The target is a putative CheW from Geobacteraceae.

Target sequence: MKDGTKRLLIFNVQERRYALGLQDVAEVMEPPPTFPIPRAPGWFKGVMNFHGSLVSVLDLAKFLKIGSAVRPGKVLVLDRCIASLALMVDRVETIVSDDNVLGEVAGSEPMVAKVLNTADGEVKLLAVEALLAELEETMNREV

Starting nanobody, numbered sequentially like the target: DVQLQASGGGSVQAGGSLRLSCVASQNLYNFLSMGWYRQVPGSQRERVALILGGRTTYAGSVEGRFTISRDNAKNSIYLQMNNLKPEDSAVYYCRAFMFLQYWGQGTQVTVSS

Modelled complex:
Amino acid sequence: MKDGTKRLLIFNVQERRYALGLQDVAEVMEPPPTFPIPRAPGWFKGVMNFHGSLVSVLDLAKFLKIGSAVRPGKVLVLDRCIASLALMVDRVETIVSDDNVLGEVAGSEPMVAKVLNTADGEVKLLAVEALLAELEETMNREV
Amino acid sequence: DVQLQASGGGSVQAGGSLRLSCVASQNLYNFLSMGWYRQVPGSQRERVALILGGRTTYAGSVEGRFTISRDNAKNSIYLQMNNLKPEDSAVYYCRAFMFLQYWGQGTQVTVSS
Repeated sequence: MKDGTKRLLIFNVQERRYALGLQDVAEVMEPPPTFPIPRAPGWFKGVMNFHGSLVSVLDLAKFLKIGSAVRPGKVLVLDRCIASLALMVDRVETIVSDDNVLGEVAGSEPMVAKVLNTADGEVKLLAVEALLAELEETMNREV
Repeated sequence: DVQLQASGGGSVQAGGSLRLSCVASQNLYNFLSMGWYRQVPGSQRERVALILGGRTTYAGSVEGRFTISRDNAKNSIYLQMNNLKPEDSAVYYCRAFMFLQYWGQGTQVTVSS
């Protein structure tokens, strides 16, 4: 009923604080070399090799239309059960228990599920399903 | 590079069933989404079924009659089509999305009354 998230990964994109359920993240890593893809949308950085599989790397700032990735950055590889996708973000702050969430309100921004009030300030819970749906719909609109 | 090979089309009478298959040249885990589309001459391609993020969705006109599935070991996706109607007649294309869209060659489905 409540989300099953017990821990949240807190990260930053363009000085904004976001969260993902830690169970949704397979790995946080330094940005690896990516292979550019001609004609791919500008918000795809390329593909990376992750344990023998190809994973698309999304410039999250560009996709959210709030800027561009800051170098050197970090990469959040999503759990494969969710998607073959990695998010390039500016930095990773910390992991917090969802017990530290003092309140929440529905998100009003694109791809933000909720705004969480924590002891260290507000955090925008990323709506991963909405992110994936927007990716698919953007590609579907292009012929 | 990504190649998709679709098969399983044919002619059936209304009320019949067909199963379409699509074999990818790559591991299905590499794709963000996979799906089936159909097209009648003179019309735009219509999305029929989609696998995205482990979830499936269907066009309203086929919901309850069509089922998309995948077999990761065979790098294959399928479309089980039951209770077929003449308006389901079309060329069916499999499609995969990674960072670009990739399309199969299409397989004709013809449903006669």

All structures and binding changes here are a computer model's predictions, not experimental observations.

How do the substitutions N30->R and R95->K affect the nanobody? Computed binding goes down sharply, leaving the starting design as the reference. N30 only grazes the target, whereas R95 forms a salt bridge with target E136. Lysine keeps the charge but may not reproduce arginine's reach. With no reliable pose for the variant, neither substitution can be singled out.

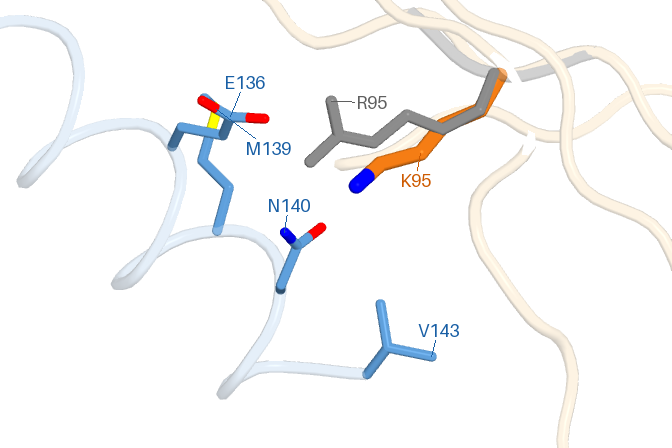
R95->K near target E136, M139 and N140, with the old side chain gray, the new one orange and target residues blue. In every panel, a dashed line is a polar contact in that particular model; only those that persist from model to model count as bonds in the text.

What does G53->S do in CDR2? It outperforms the reference in silico and replaces it. Glycine only brushes target C81, I82 and L132, while serine hydrogen-bonds to the I82 backbone, plausibly anchoring the loop with little added bulk. Nanobody Y37 also gains packing against target V143.

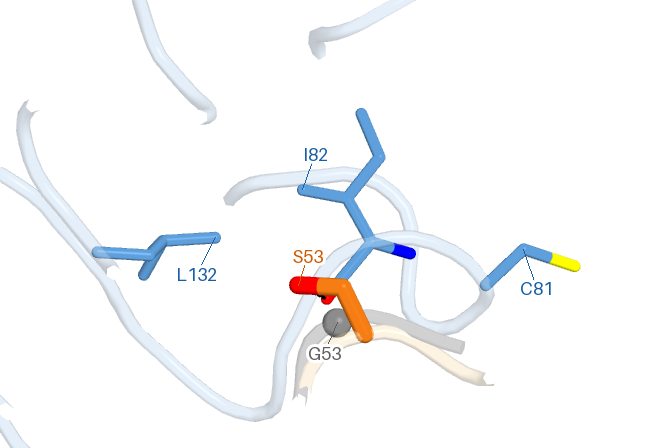
G53->S beside target C81, I82 and L132.

What follows from L50->V with L52->P? The pair underperforms badly in silico and is dropped. These CDR2 leucines lie against the target's helix, L50 on E136 and L52 on L132. No dependable pose emerges, but shorter side chains could lose that packing, and proline could distort the loop.

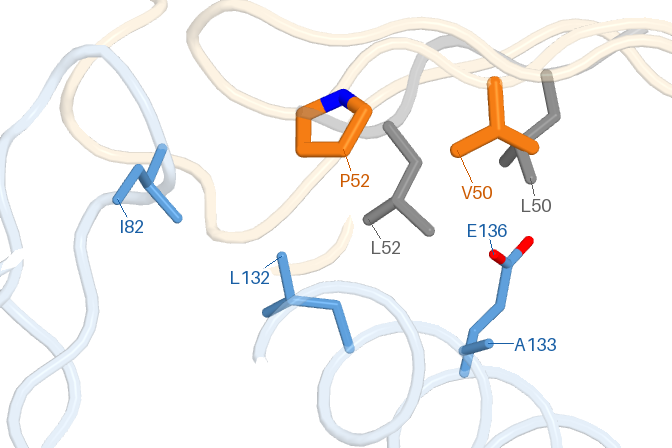
L50->V and L52->P near target I82, L132, A133 and E136.

How does L32->I fare alongside F97->W? Computed binding goes down steeply, so the reference stands. In CDR1, leucine's packing on target S84 and L85 gives way to glancing contacts. In CDR3, tryptophan keeps phenylalanine's contacts with target F44, L135 and M139 and adds E136. The larger ring may fit poorly, though this step cannot separate the two substitutions.

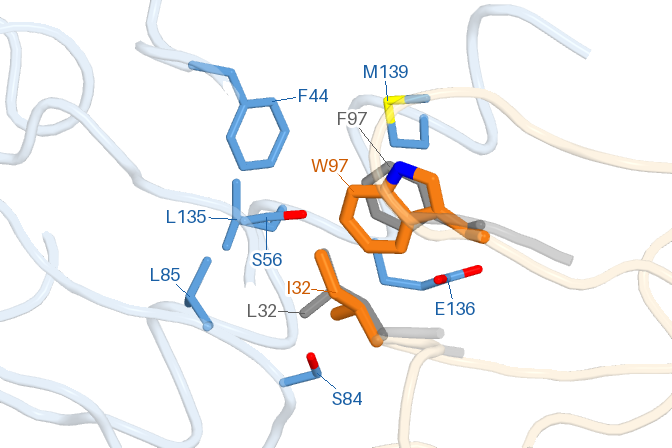
L32->I and F97->W with target F44, S84, L85, L135 and M139.

And if L32->I is paired with G54->R? Computed binding goes up, and both substitutions enter the reference. I32 again touches the target only lightly, but R54 packs on target C81, where glycine had no steady contact. Nanobody N30 gains a backbone hydrogen bond to target S84, while R55 loses its salt bridge to target E129. Since isoleucine is acceptable here, tryptophan becomes the likelier culprit in the previous step.

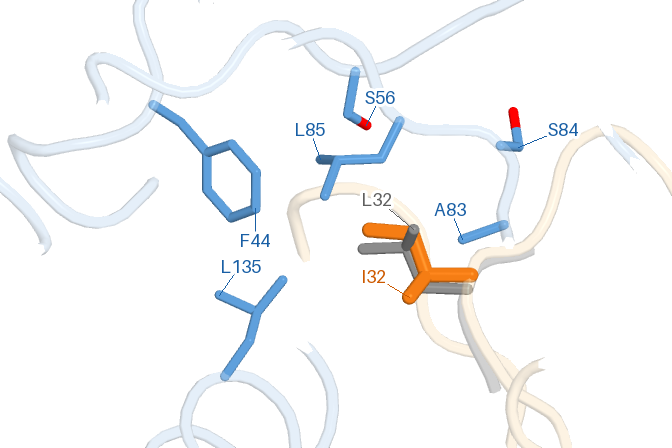
L32->I near target F44, S84, L85 and L135.

What happens with S53->P and F97->Q? The variant underperforms by a wide margin in silico, has no trustworthy pose and is set aside. Proline cannot supply the serine's hydrogen bonds to target E129 and the I82 backbone. Glutamine puts a polar group where F97 meets the hydrophobic target residues F44, L135 and M139. Either could account for the loss.

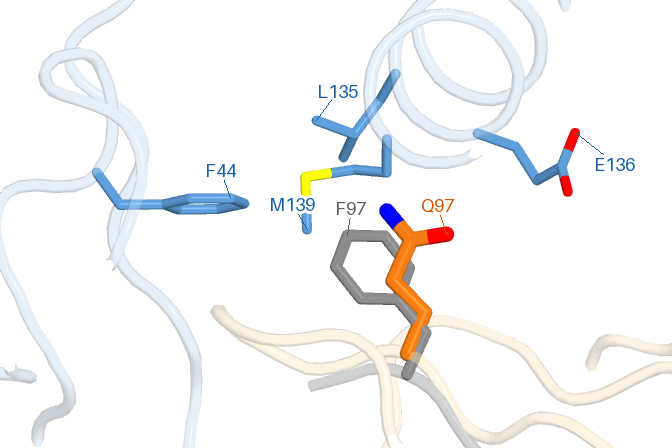
F97->Q facing target F44, L135 and M139.

Where do F31->Y and S53->N lead? Computed binding goes far down, and neither is kept. Residue 31 barely reaches target S84 with either ring. N53 packs on target I82 and L132 but makes neither of serine's hydrogen bonds. This suggests that polarity alone is insufficient there, although tyrosine may share the blame.

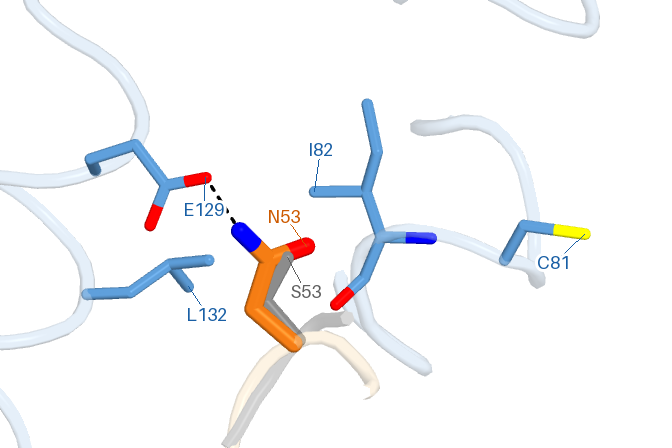
S53->N among target C81, I82, E129 and L132.

What about N30->T together with F97->I? This pair also underperforms heavily in silico and is discarded. T30 preserves the backbone hydrogen bond to target S84. I97 packs on target E136 and M139 but loses F44 and L135, and nanobody Y37, R45 and W103 all lose target V143. Despite gains elsewhere, including the restored R55 bridge to target E129, the missing ring seems the likelier cause.

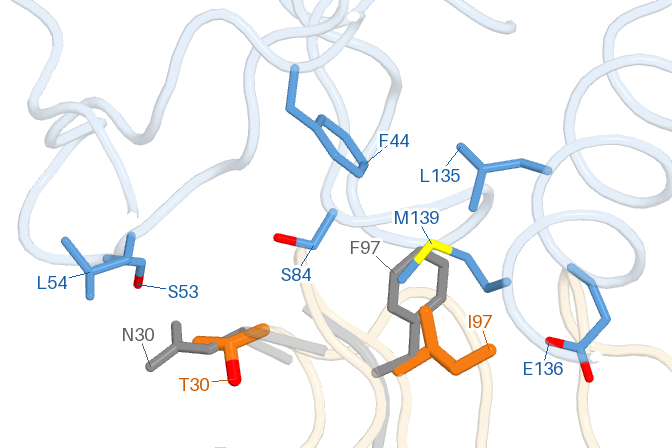
N30->T and F97->I near target F44, S84, L135 and M139.

How does the design respond to Q26->L? Computed binding is essentially unchanged, and the reference keeps glutamine. Neither side chain makes steady contact from this CDR1 position, so the added hydrophobicity apparently has nothing to act on.

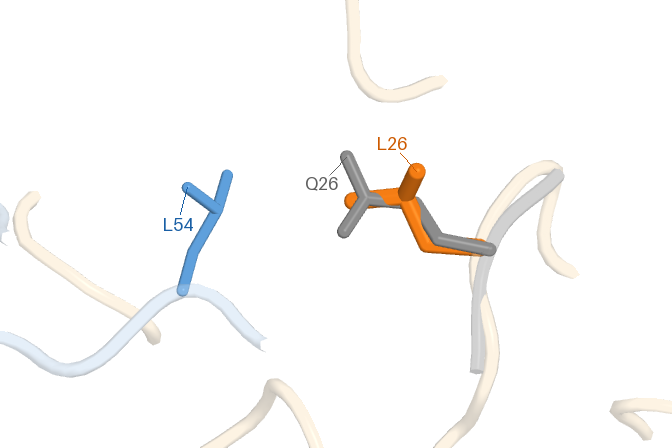
Q26->L shown with target L54.

What comes of F99->I and Q101->N in CDR3? Together they outperform the reference in silico and are carried forward. I99 retains phenylalanine's packing on target I37, F44 and V47, extends it to A40, G46 and S56, and forms a backbone hydrogen bond to S56. Like glutamine, N101 packs on target M139 and hydrogen-bonds to its backbone. Nanobody N30 also gains packing on target L54. A branched side chain may settle more snugly at 99, though neither substitution is tested alone.

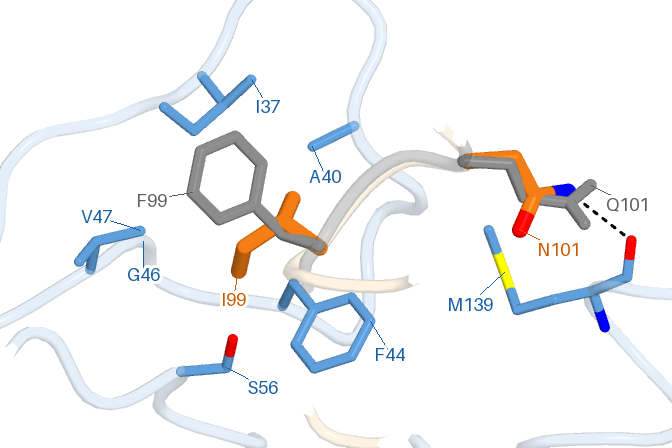
F99->I and Q101->N with target I37, F44, V47, S56 and M139.

What is the effect of I99->P? Computed binding goes down, and isoleucine stays. Proline keeps only target I37 and F44 and loses the hydrogen bond to S56, consistent with its compact ring and missing backbone NH. Nanobody R47 also loses its bridge to target E136, and F97 its packing on target L135. New contacts from nanobody I32 and S53 evidently do not compensate.

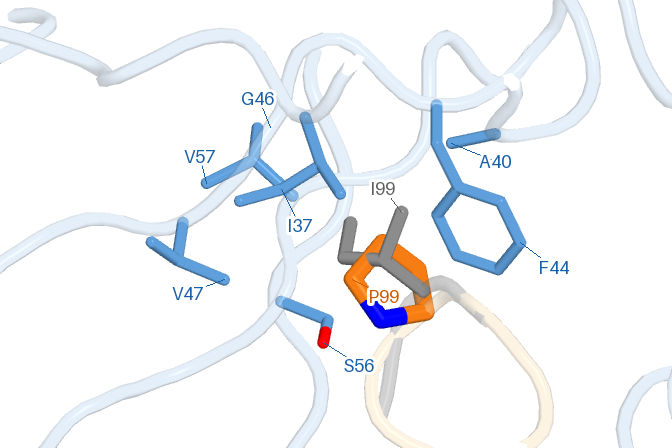
I99->P near target I37, F44, V47 and S56.

How do F31->L and I32->P perform in CDR1? They underperform severely in silico and are not retained. In the reference, I32 packs on target F44 and F31 just skims target S84. Proline might bend the loop away, or the lost ring might matter, but the modelled pose is too uncertain to tell.

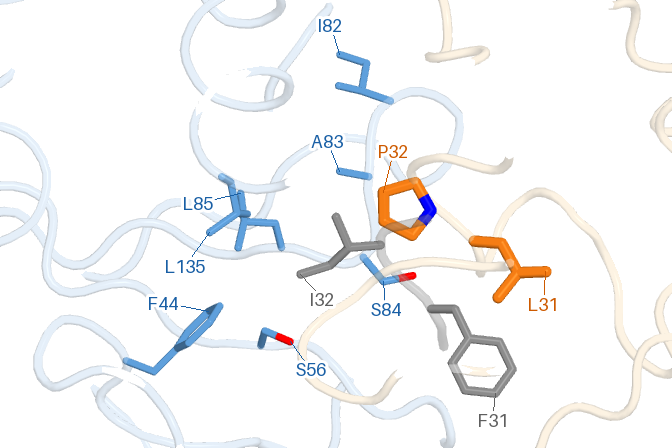
F31->L and I32->P near target F44, S84 and L85.

What does S33->Y bring? A large drop in computed binding rules it out. The serine hydrogen-bonds to target E136, which nanobody R47 and R95 also engage. Tyrosine has a hydroxyl too, but its ring is probably too big for this crowded spot, and no convincing pose is found.

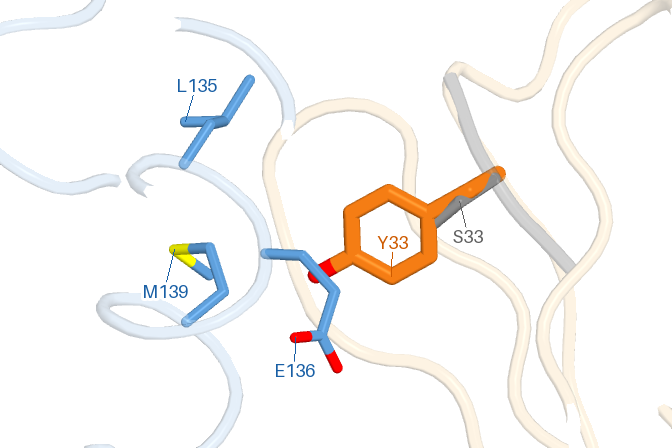
S33->Y beside target L135, E136 and M139.

How does F31->Q fare by itself? Computed binding goes down dramatically, with no reliable pose, and phenylalanine remains. Its faint contact with target S84 does not explain this. F31 may instead support the shape of CDR1, which would also fit the poor results of the variants carrying tyrosine or leucine there.

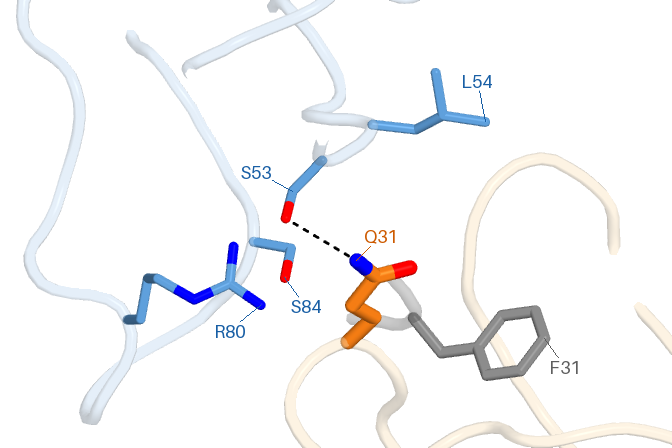
F31->Q near target L54, R80 and S84.

What changes with L100->K and Y102->E? The variant roughly ties the reference in silico and is not adopted. Lysine packs on target I37 as leucine does, presumably through its hydrocarbon stem, while glutamate gives up only tyrosine's slight touch on that residue. Small gains and losses occur elsewhere. These CDR3 positions seem peripheral enough to tolerate charge.

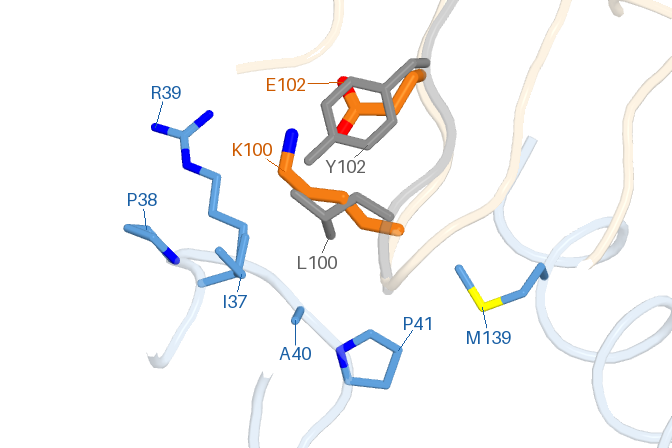
L100->K and Y102->E near target I37, R39 and P41.

What results from Y29->S with S33->I? The combination underperforms greatly in silico, and the reference holds. S29 keeps the backbone hydrogen bond to target S84 but loses the ring's packing on target R80. I33 packs against target E136 yet cannot replace serine's hydrogen bond. Nanobody Y37 shifts its hydrogen bond from target N140 to E136 and loses V143, while N30 loses its bond to target S84. Both substitutions plausibly contribute.

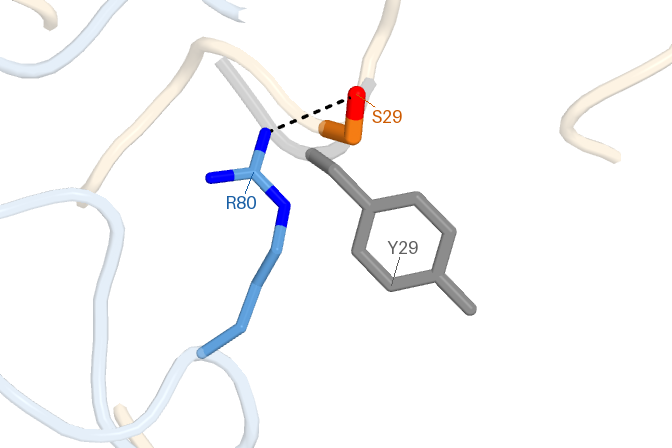
Y29->S beside target R80.

The best design carries L32->I, G53->S, G54->R, F99->I and Q101->N. It far outperforms the starting nanobody in silico, with a confidently predicted interface.

Its sequence is: DVQLQASGGGSVQAGGSLRLSCVASQNLYNFISMGWYRQVPGSQRERVALILSRRTTYAGSVEGRFTISRDNAKNSIYLQMNNLKPEDSAVYYCRAFMILNYWGQGTQVTVSS

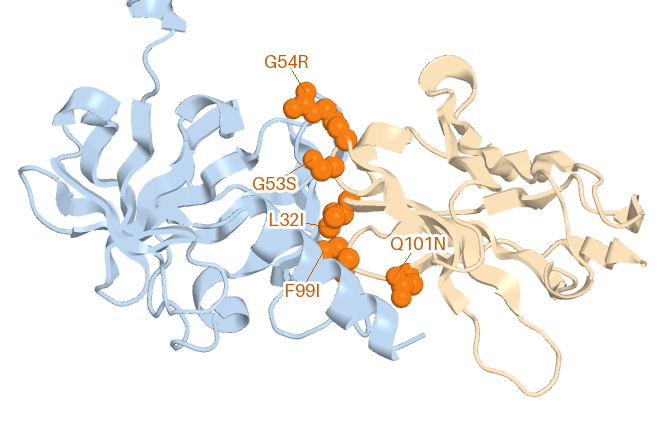
The final complex, with the target pale blue, the nanobody pale orange and side chains that differ from the start as orange spheres.

For this target, the predictions favor close hydrophobic packing around F44. The nanobody supplies it through I32, a phenylalanine at 97 that also reaches target L135 and M139, and an isoleucine at 99 whose backbone bonds to target S56. Along the target's helix, they favor surrounding E136 with a small hydrogen-bonding S33 and the positive R47 and R95, with nanobody L50 and L52 packed alongside. Nanobody Y37 and N101 add hydrogen bonds to target N140 and M139. Against the target's R80–S84 loop, they favor the nanobody's aromatic Y29, small polar S53 and long R54.

The predictions also favor keeping nanobody F31 despite its minimal contact, while positions 26, 100 and 102 look more forgiving. They argue against bulk at 33 and proline at 99. With less certainty, because those substitutions come in pairs, they also argue against proline at 32, 52 or 53 and against replacing F97.